# Shaping a minibinder against a DUF5615 domain-containing protein

A valine on one strand of the target, a DUF5615 domain-containing protein, is the landmark of this site: the first and second helices of a 90-residue minibinder both reach it.

Target sequence: MRVVLDEGVPRQLADALRADGIDADRFRAAWKSISNGALIRAAEAAGYAVLVTNDKNIADQQSLAGRALAVVALPLNRRSAVMARVGDIADTIRRTAPGQHVAMTLNGRRCVRSLVGGLLVEEEWPSVPPFAP

Starting binder: SNTALESGIRFLATVYRAHRKKGVGREEALREALKVLRLQARAYGRSEREILEFNVRRLRRARERGELKPGEEEELRIAELLLRAWEAEQ

Predicted structure:
Amino acid sequence: MRVVLDEGVPRQLADALRADGIDADRFRAAWKSISNGALIRAAEAAGYAVLVTNDKNIADQQSLAGRALAVVALPLNRRSAVMARVGDIADTIRRTAPGQHVAMTLNGRRCVRSLVGGLLVEEEWPSVPPFAP
Amino acid sequence: SNTALESGIRFLATVYRAHRKKGVGREEALREALKVLRLQARAYGRSEREILEFNVRRLRRARERGELKPGEEEELRIAELLLRAWEAEQ
């Protein structure tokens, strides 16, 4: 499972995820300034299974439908707050399936949405501890 | 870790149930879940057979031991339906 970070995510998370056994890459310089739709297509074409972002609106369910890519949206981007939670972020990444949008909230909820065969599929995974804002 | 495989079958069961709840027939609901299975195999670096058989064996063993978690009896029922439908298409 290959993972890539969006530009707004602290780059140190990639090394921490690798230390936890996840093949994670920092944001690609070649992708600077491309649209969100182009980013999703480029990440999938490069063979990534997960895009980690701090922009919950980077993708809607239609843009992920039928793709081999999932999105994990972090509730914040402050380095110390993100780096304190590498284990919970790694658990969330490991639970993804293709086409899912997983939004982690500040309160620790994990809200999952996908569009499969034209049908909106929603679920909530077990919560993690609240993030420290 | 097998976390992805275990979450994967749960999602397939969720996809199946969601379509059935909307009135989609059993055969078509299984086909929609099998399309997602193909994507899971690519993302996890595992074969479709491996994903299905791992989960059916794991859940059957848990049932034999009285260790099924809430919802896992239904996951097993659907995983078995998916395995049979998958085999029929080979």
């Amino acid at each position: 499972m290959r993972v890539v970070l969006d530009e707004g995510v602290p780059r140190q998370l990639a090394d921490a995820l690798r230390a936890d056994g996840i093949d994670a890459d920092r944001f690609r310089a070649a992708w600077k300034s491309i649209s969100n739709g182009a980013l999703i297509r480029a990440a999938e074409a490069a063979g990534y299974a997960v895009l980690v972002t701090n922009d919950k609106n980077i993708a809607d369910q239609q843009s992920l439908a039928g793709r081999a890519l999932a999105v994990v949206a972090l509730p914040l981007n402050r380095r110390s707050a993100v780096m304190a939670r590498v284990g919970d972020i790694a658990d969330t990444i490991r639970r993804t399936a293709p086409g899912q949008h997983v939004a982690m909230t500040l309160n620790g909820r994990r809200c999952v949405r996908s569009l499969v065969g034209g049908l909106l599929v929603e679920e909530e995974w077990p919560s993690v501890p609240p993030f420290a804002p | 870790s097998n976390t992805a495989l275990e979450s994967g079958i749960r999602f397939l069961a969720t996809v199946y149930r969601a379509h059935r709840k909307k009135g989609v027939g059993r055969e078509e609901a299984l086909r929609e879940a099998l399309k997602v299975l193909r994507l899971q195999a690519r993302a996890y670096g595992r074969s479709e057979r491996e994903i299905l058989e791992f989960n059916v064996r794991r859940l059957r063993r848990a049932r034999e031991r009285g260790e099924l978690k809430p919802g896992e009896e239904e996951e097993l029922r659907i995983a078995e339906l998916l395995l049979r439908a998958w085999e029929a298409e080979q």

That valine is Val116, met by the binder's Val15, His19 and Val36. The binder's first helix runs from target Arg94 and Arg95 to Leu119, while its second covers the target loops around Gly66 and Pro98.

All structures and binding changes here are computational predictions, not laboratory observations. Each design makes one replacement in the baseline, the best binder so far.

## Ala33Thr

Assuming the binder acquires Ala33Thr, the complex is predicted to be far less stable. Neither residue at this second-helix position makes steady contact with the target, yet binder His19 and Val36 both lose hold of target Val116. Threonine's branched side chain may disturb how the helices sit together. Ala33 stays.

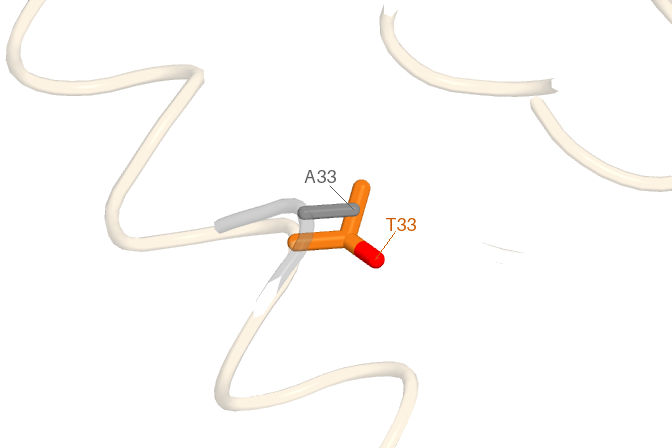
Ala33Thr, with the old side chain gray and the new one orange; target residues, blue in close-ups, are too distant to appear. Each close-up shows one of several predicted models, with close polar atoms joined by dashes; some don't hold up in repeat predictions, and the text doesn't count them.

## His19Tyr

When it comes to His19Tyr, predicted binding gets worse. Like histidine, this first-helix tyrosine touches target Val116 and Leu119 and hydrogen-bonds to the Val116 backbone. Elsewhere, binder Ser7 gains a hydrogen bond to the target's Arg95 backbone, but Val36 leaves target Val116 and Leu39 leaves target Arg67. The longer side chain may shift the binder. The baseline is unchanged.

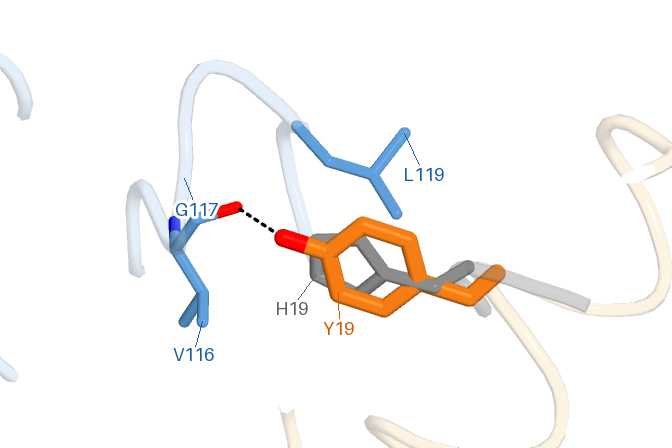
His19Tyr beside target Val116, Gly117 and Leu119.

## Ser7Ala

In the Ser7Ala variant, modelled binding is stronger than in the baseline. Both first-helix residues rest against target Arg95. Binder Ala18 now reaches target Val121, while Leu39 loses target Pro98 and Tyr44 loses target Met1. Alanine favors helices more than serine does, which may explain the gain. This design becomes the baseline.

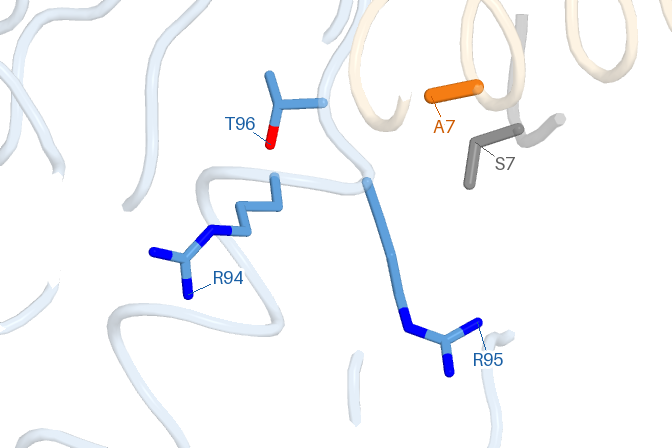
Ser7Ala beside target Arg94, Arg95 and Thr96.

## Gln40Arg

Gln40Arg is predicted to render the binder far less potent. Glutamine on the second helix lies against target Pro98; with arginine, the binder cannot be placed reliably, so its new contacts are unknown. A long, charged side chain may be hard to accommodate here. Gln40 stays.

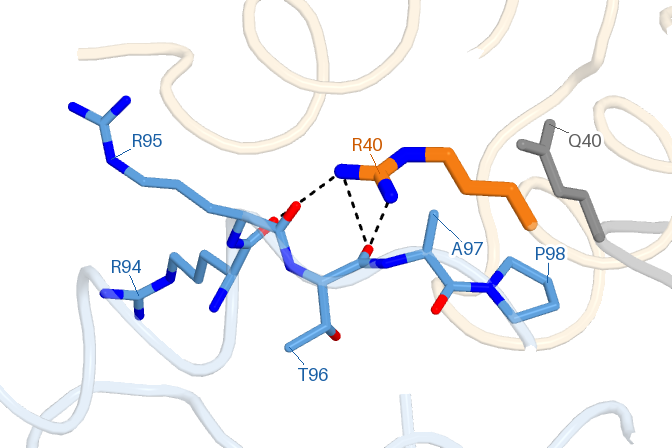
Gln40Arg with the target stretch from Arg94 to Pro98.

## Ala43Ile

If the binder takes on Ala43Ile, the complex is expected to be much less stable. In the baseline, this second-helix alanine touches target Ala68, and isoleucine adds target Ala49. Binder Leu39 trades target Arg67 for Pro98, which binder Tyr44 loses. The added bulk seems to displace its neighbors, and the replacement is dropped.

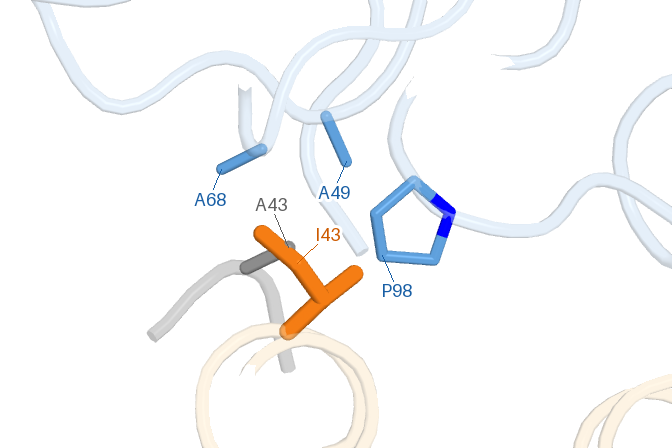
Ala43Ile among target Ala49, Ala68 and Pro98.

## Ala7Ile

With Ala7Ile, computed binding gets much worse. Isoleucine still meets target Arg95, and binder Leu39 regains target Pro98. However, binder Thr3, Phe11 and Tyr44 lose target Arg94, Ser114 and Pro98, respectively. Branching close to the backbone may push the helix out of position. Ala7 stays.

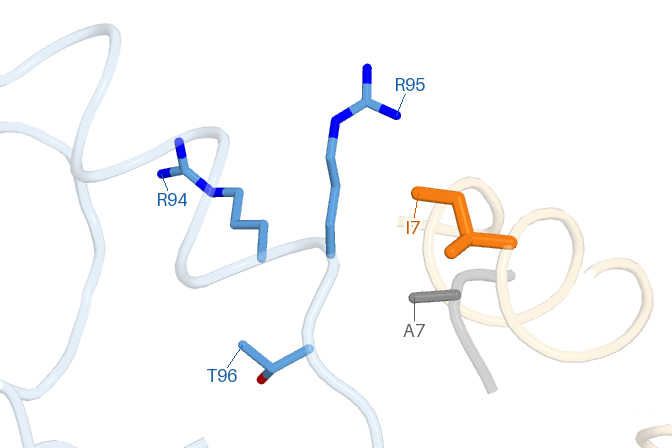
Ala7Ile beside target Arg94, Arg95 and Thr96.

## Ala18Phe

In the Ala18Phe variant, predicted binding is far weaker than in the baseline. The first-helix alanine sits against target Val121, whereas phenylalanine yields no trustworthy arrangement of the complex. The ring may simply lack room, though there are no contacts to confirm this. Ala18 is kept.

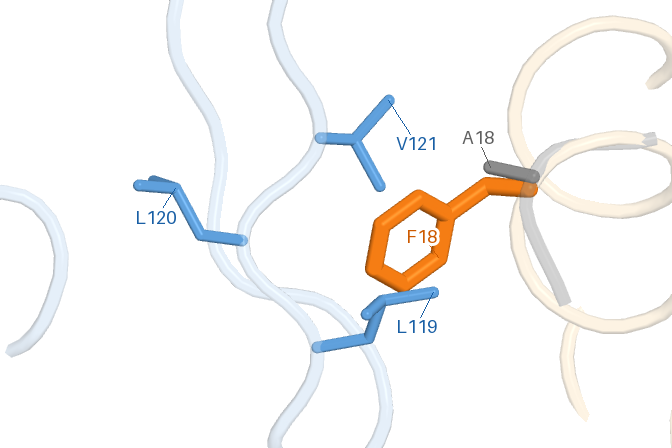
Ala18Phe laid onto the earlier design's pose, with target Leu119, Leu120 and Val121.

## Leu39Ile

Leu39Ile makes the binder more potent in the prediction. Leucine on the second helix touches target Gly66 and Arg67, while isoleucine touches only Gly66. The contacts do not explain the gain, although the same nonpolar bulk in another shape may suit this loop better. Ile39 joins Ala7 in the baseline.

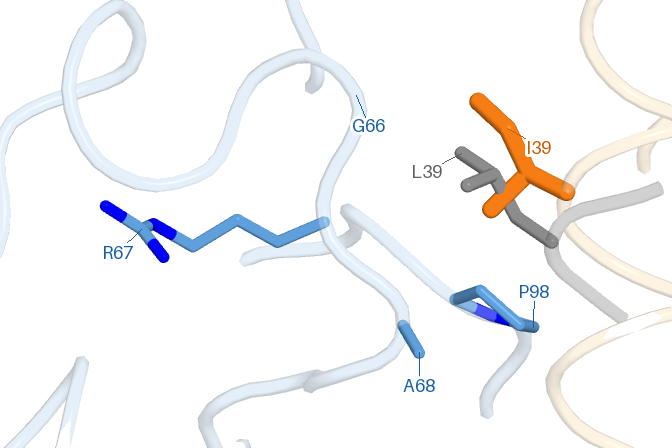
Leu39Ile near target Gly66, Arg67, Ala68 and Pro98.

## Gln40Leu

Assuming the binder acquires Gln40Leu, the modelled complex is less stable. Leucine preserves the contact with target Pro98, so no lost contact accounts for the decline. It is similar to glutamine in size but lacks the polar amide, which may matter here. The baseline holds.

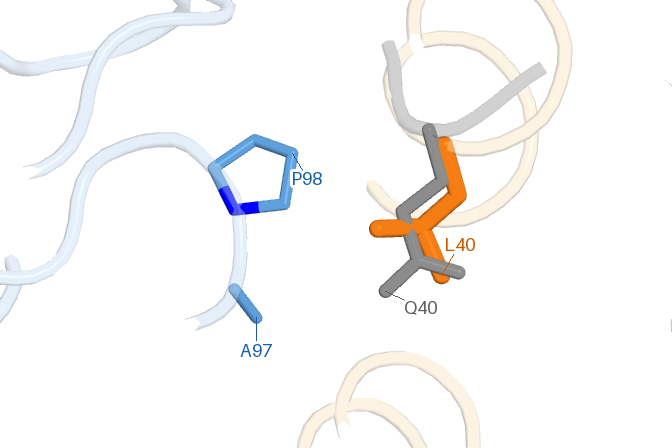
Gln40Leu beside target Ala97 and Pro98.

## Ala43Phe

As for Ala43Phe, predicted binding gets far worse. Beyond alanine's contact with target Ala68, the ring reaches Met1, Ala49, Ala97 and Pro98. Binder Tyr44 gains target Met1, and Ile39 moves from target Gly66 to Pro98. Meanwhile, target Val116 loses its hydrogen bond with His19 and its contact with Val36. As with isoleucine, bulk here appears to add local contacts at the expense of the wider fit. Ala43 stays.

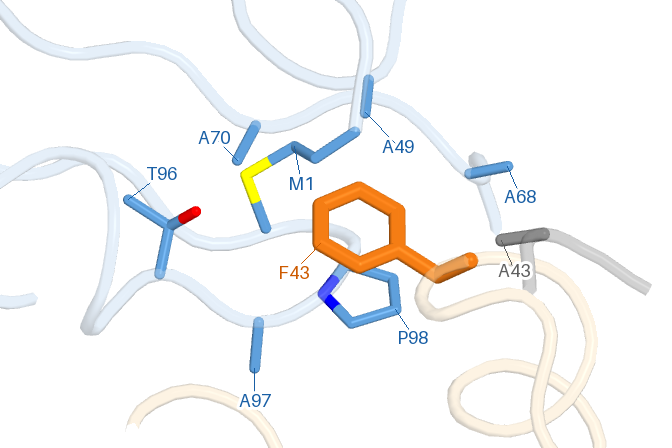
Ala43Phe among target residues including Met1, Ala49, Ala68, Ala97 and Pro98.

## Gln40Asp

In the Gln40Asp variant, binding is expected to be much weaker than in the baseline. Glutamine meets target Pro98, but aspartate leaves the binder's placement uncertain. Together with arginine, this suggests that neither charge suits the position. Gln40 is retained.

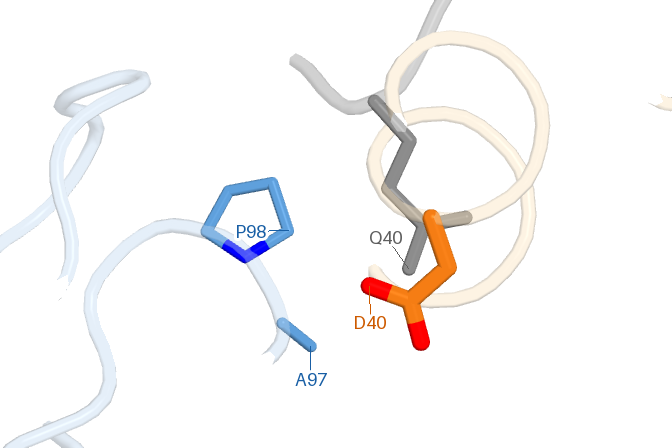
Gln40Asp beside target Ala97 and Pro98.

## Ala7Glu

Ala7Glu is computed to leave the binder less potent. Glutamate could in principle form a salt bridge with target Arg95, but it merely lies against it, as alanine does. Binder Ile39 gains target Pro98, while Thr3 loses target Arg94, Ala43 loses target Ala68, and Thr14 loses its hydrogen bond to target Glu123. The opposite charge apparently cannot repay these disturbances. Ala7 stays.

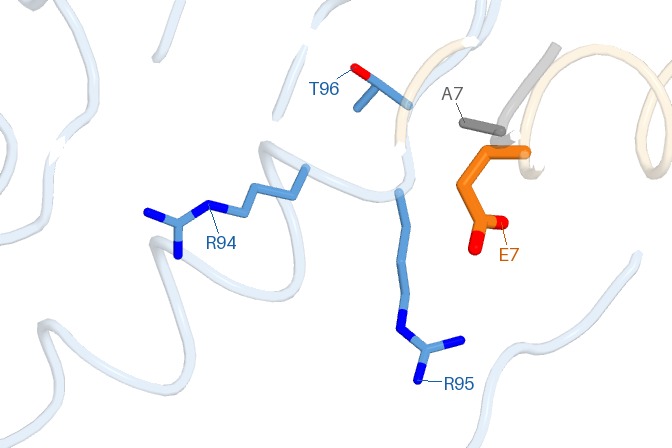
Ala7Glu beside target Arg94, Arg95 and Thr96.

## Gln40Ile

Should the binder acquire Gln40Ile, the complex is predicted to be far less stable. Contact with target Pro98 persists, leaving the drop unexplained by contacts. Isoleucine, like leucine, removes the amide, and its branching near the backbone may impose a further cost. The baseline is unchanged.

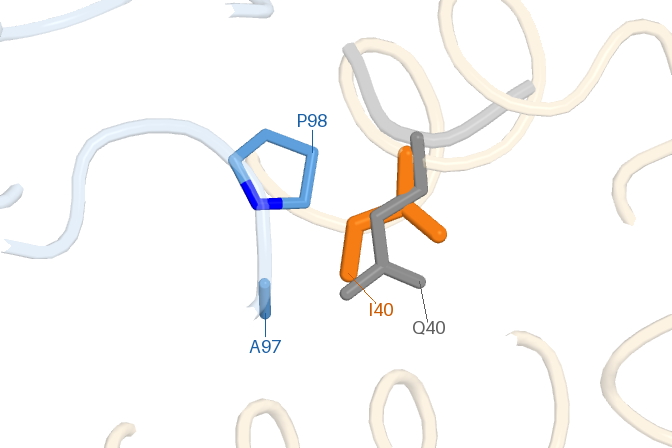
Gln40Ile beside target Ala97 and Pro98.

## Ala7Trp

When it comes to Ala7Trp, modelled binding gets worse. Tryptophan maintains the contact with target Arg95; binder Ile39 gains target Pro98, and Ala43 loses target Ala68. This large ring costs less than isoleucine does against its own baseline, so shape probably matters alongside size. Ala7 is kept.

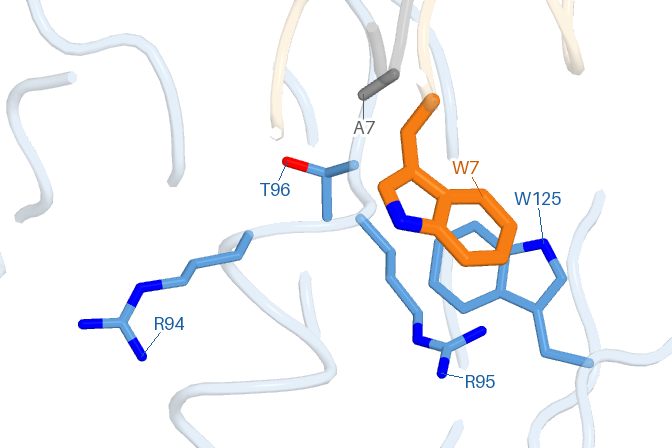
Ala7Trp with target Arg94, Arg95, Thr96 and Trp125.

## His19Phe

In the His19Phe variant, predicted binding is stronger than in the baseline. Phenylalanine gives up the hydrogen bond to the target's Val116 backbone but still rests against Val116 and Leu119. A nonpolar ring plausibly suits these greasy side chains. Tyrosine keeps the hydrogen bond yet fares worse in the starting binder, suggesting that its hydroxyl is a liability. Phe19 enters the baseline.

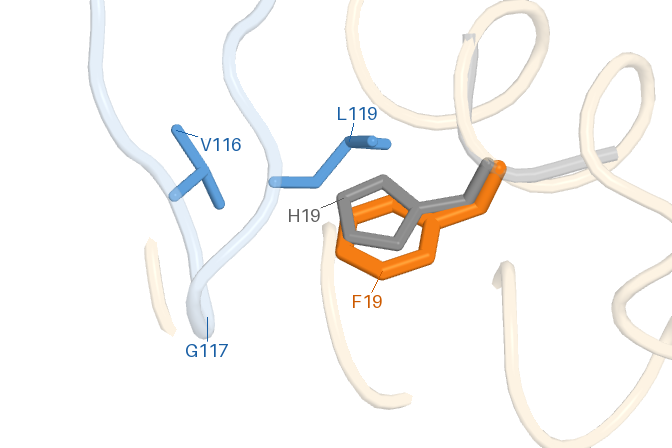
His19Phe beside target Val116, Gly117 and Leu119.

## Phe11Tyr

Phe11Tyr leaves the binder's predicted potency about the same. Both rings on the first helix touch target Ala97, Gln100 and Ser114, and tyrosine adds a hydrogen bond to Ser114. That bond may only repay the cost of removing water from the hydroxyl. Phe11 stays.

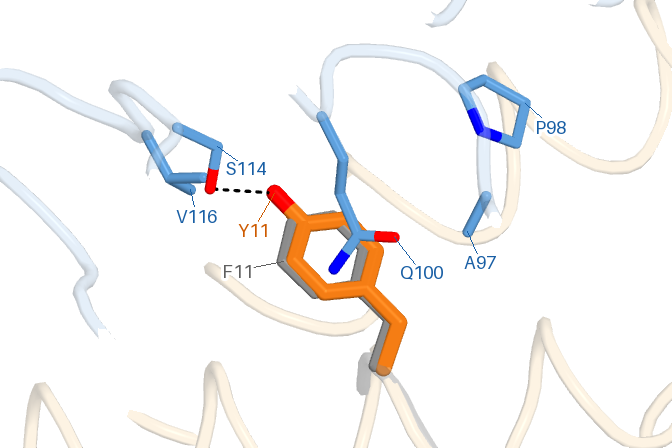
Phe11Tyr among target Ala97, Pro98, Gln100, Ser114 and Val116.

## Ser7Ala, His19Phe and Leu39Ile together

The best design carries Ser7Ala, His19Phe and Leu39Ile. It is predicted to bind far better than the starting binder, and its interface is modelled with confidence.

Final binder: SNTALEAGIRFLATVYRAFRKKGVGREEALREALKVLRIQARAYGRSEREILEFNVRRLRRARERGELKPGEEEELRIAELLLRAWEAEQ

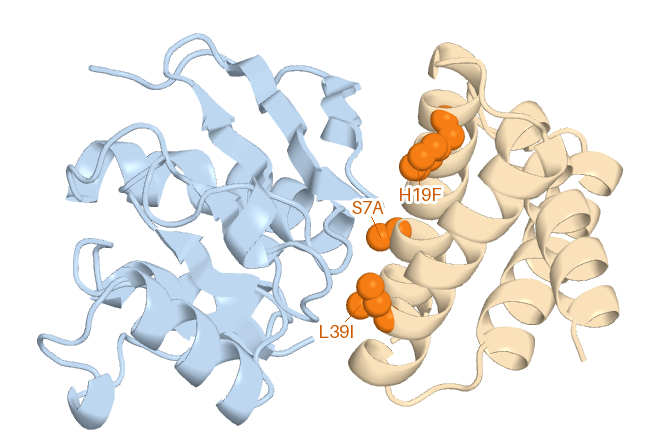
The whole final complex, with the target pale blue, the binder pale orange, and the side chains from Ser7Ala, His19Phe and Leu39Ile as orange spheres.

## What this target wants from a binder

The predictions favor nonpolar cover for the target's strands. Binder Val15, Phe19 and Val36 gather around target Val116, and a plain aromatic ring is preferred at position 19. Binder Phe11 spans target Ala97, Gln100 and Ser114, where tyrosine serves about equally well. Along the target's loops, the favored residues are isoleucine at binder position 39, against Gly66, and neutral, polar glutamine at 40, which shares Pro98 with binder Tyr44.

Alanine is favored at binder positions 7, 18 and 43, facing target Arg95, Val121 and Ala68, and it is preferred to threonine at 33, away from the interface. The predictions argue against enlarging these alanines, against charged or purely nonpolar replacements at 40, and against assuming that an extra contact or hydrogen bond improves the fit of the whole binder.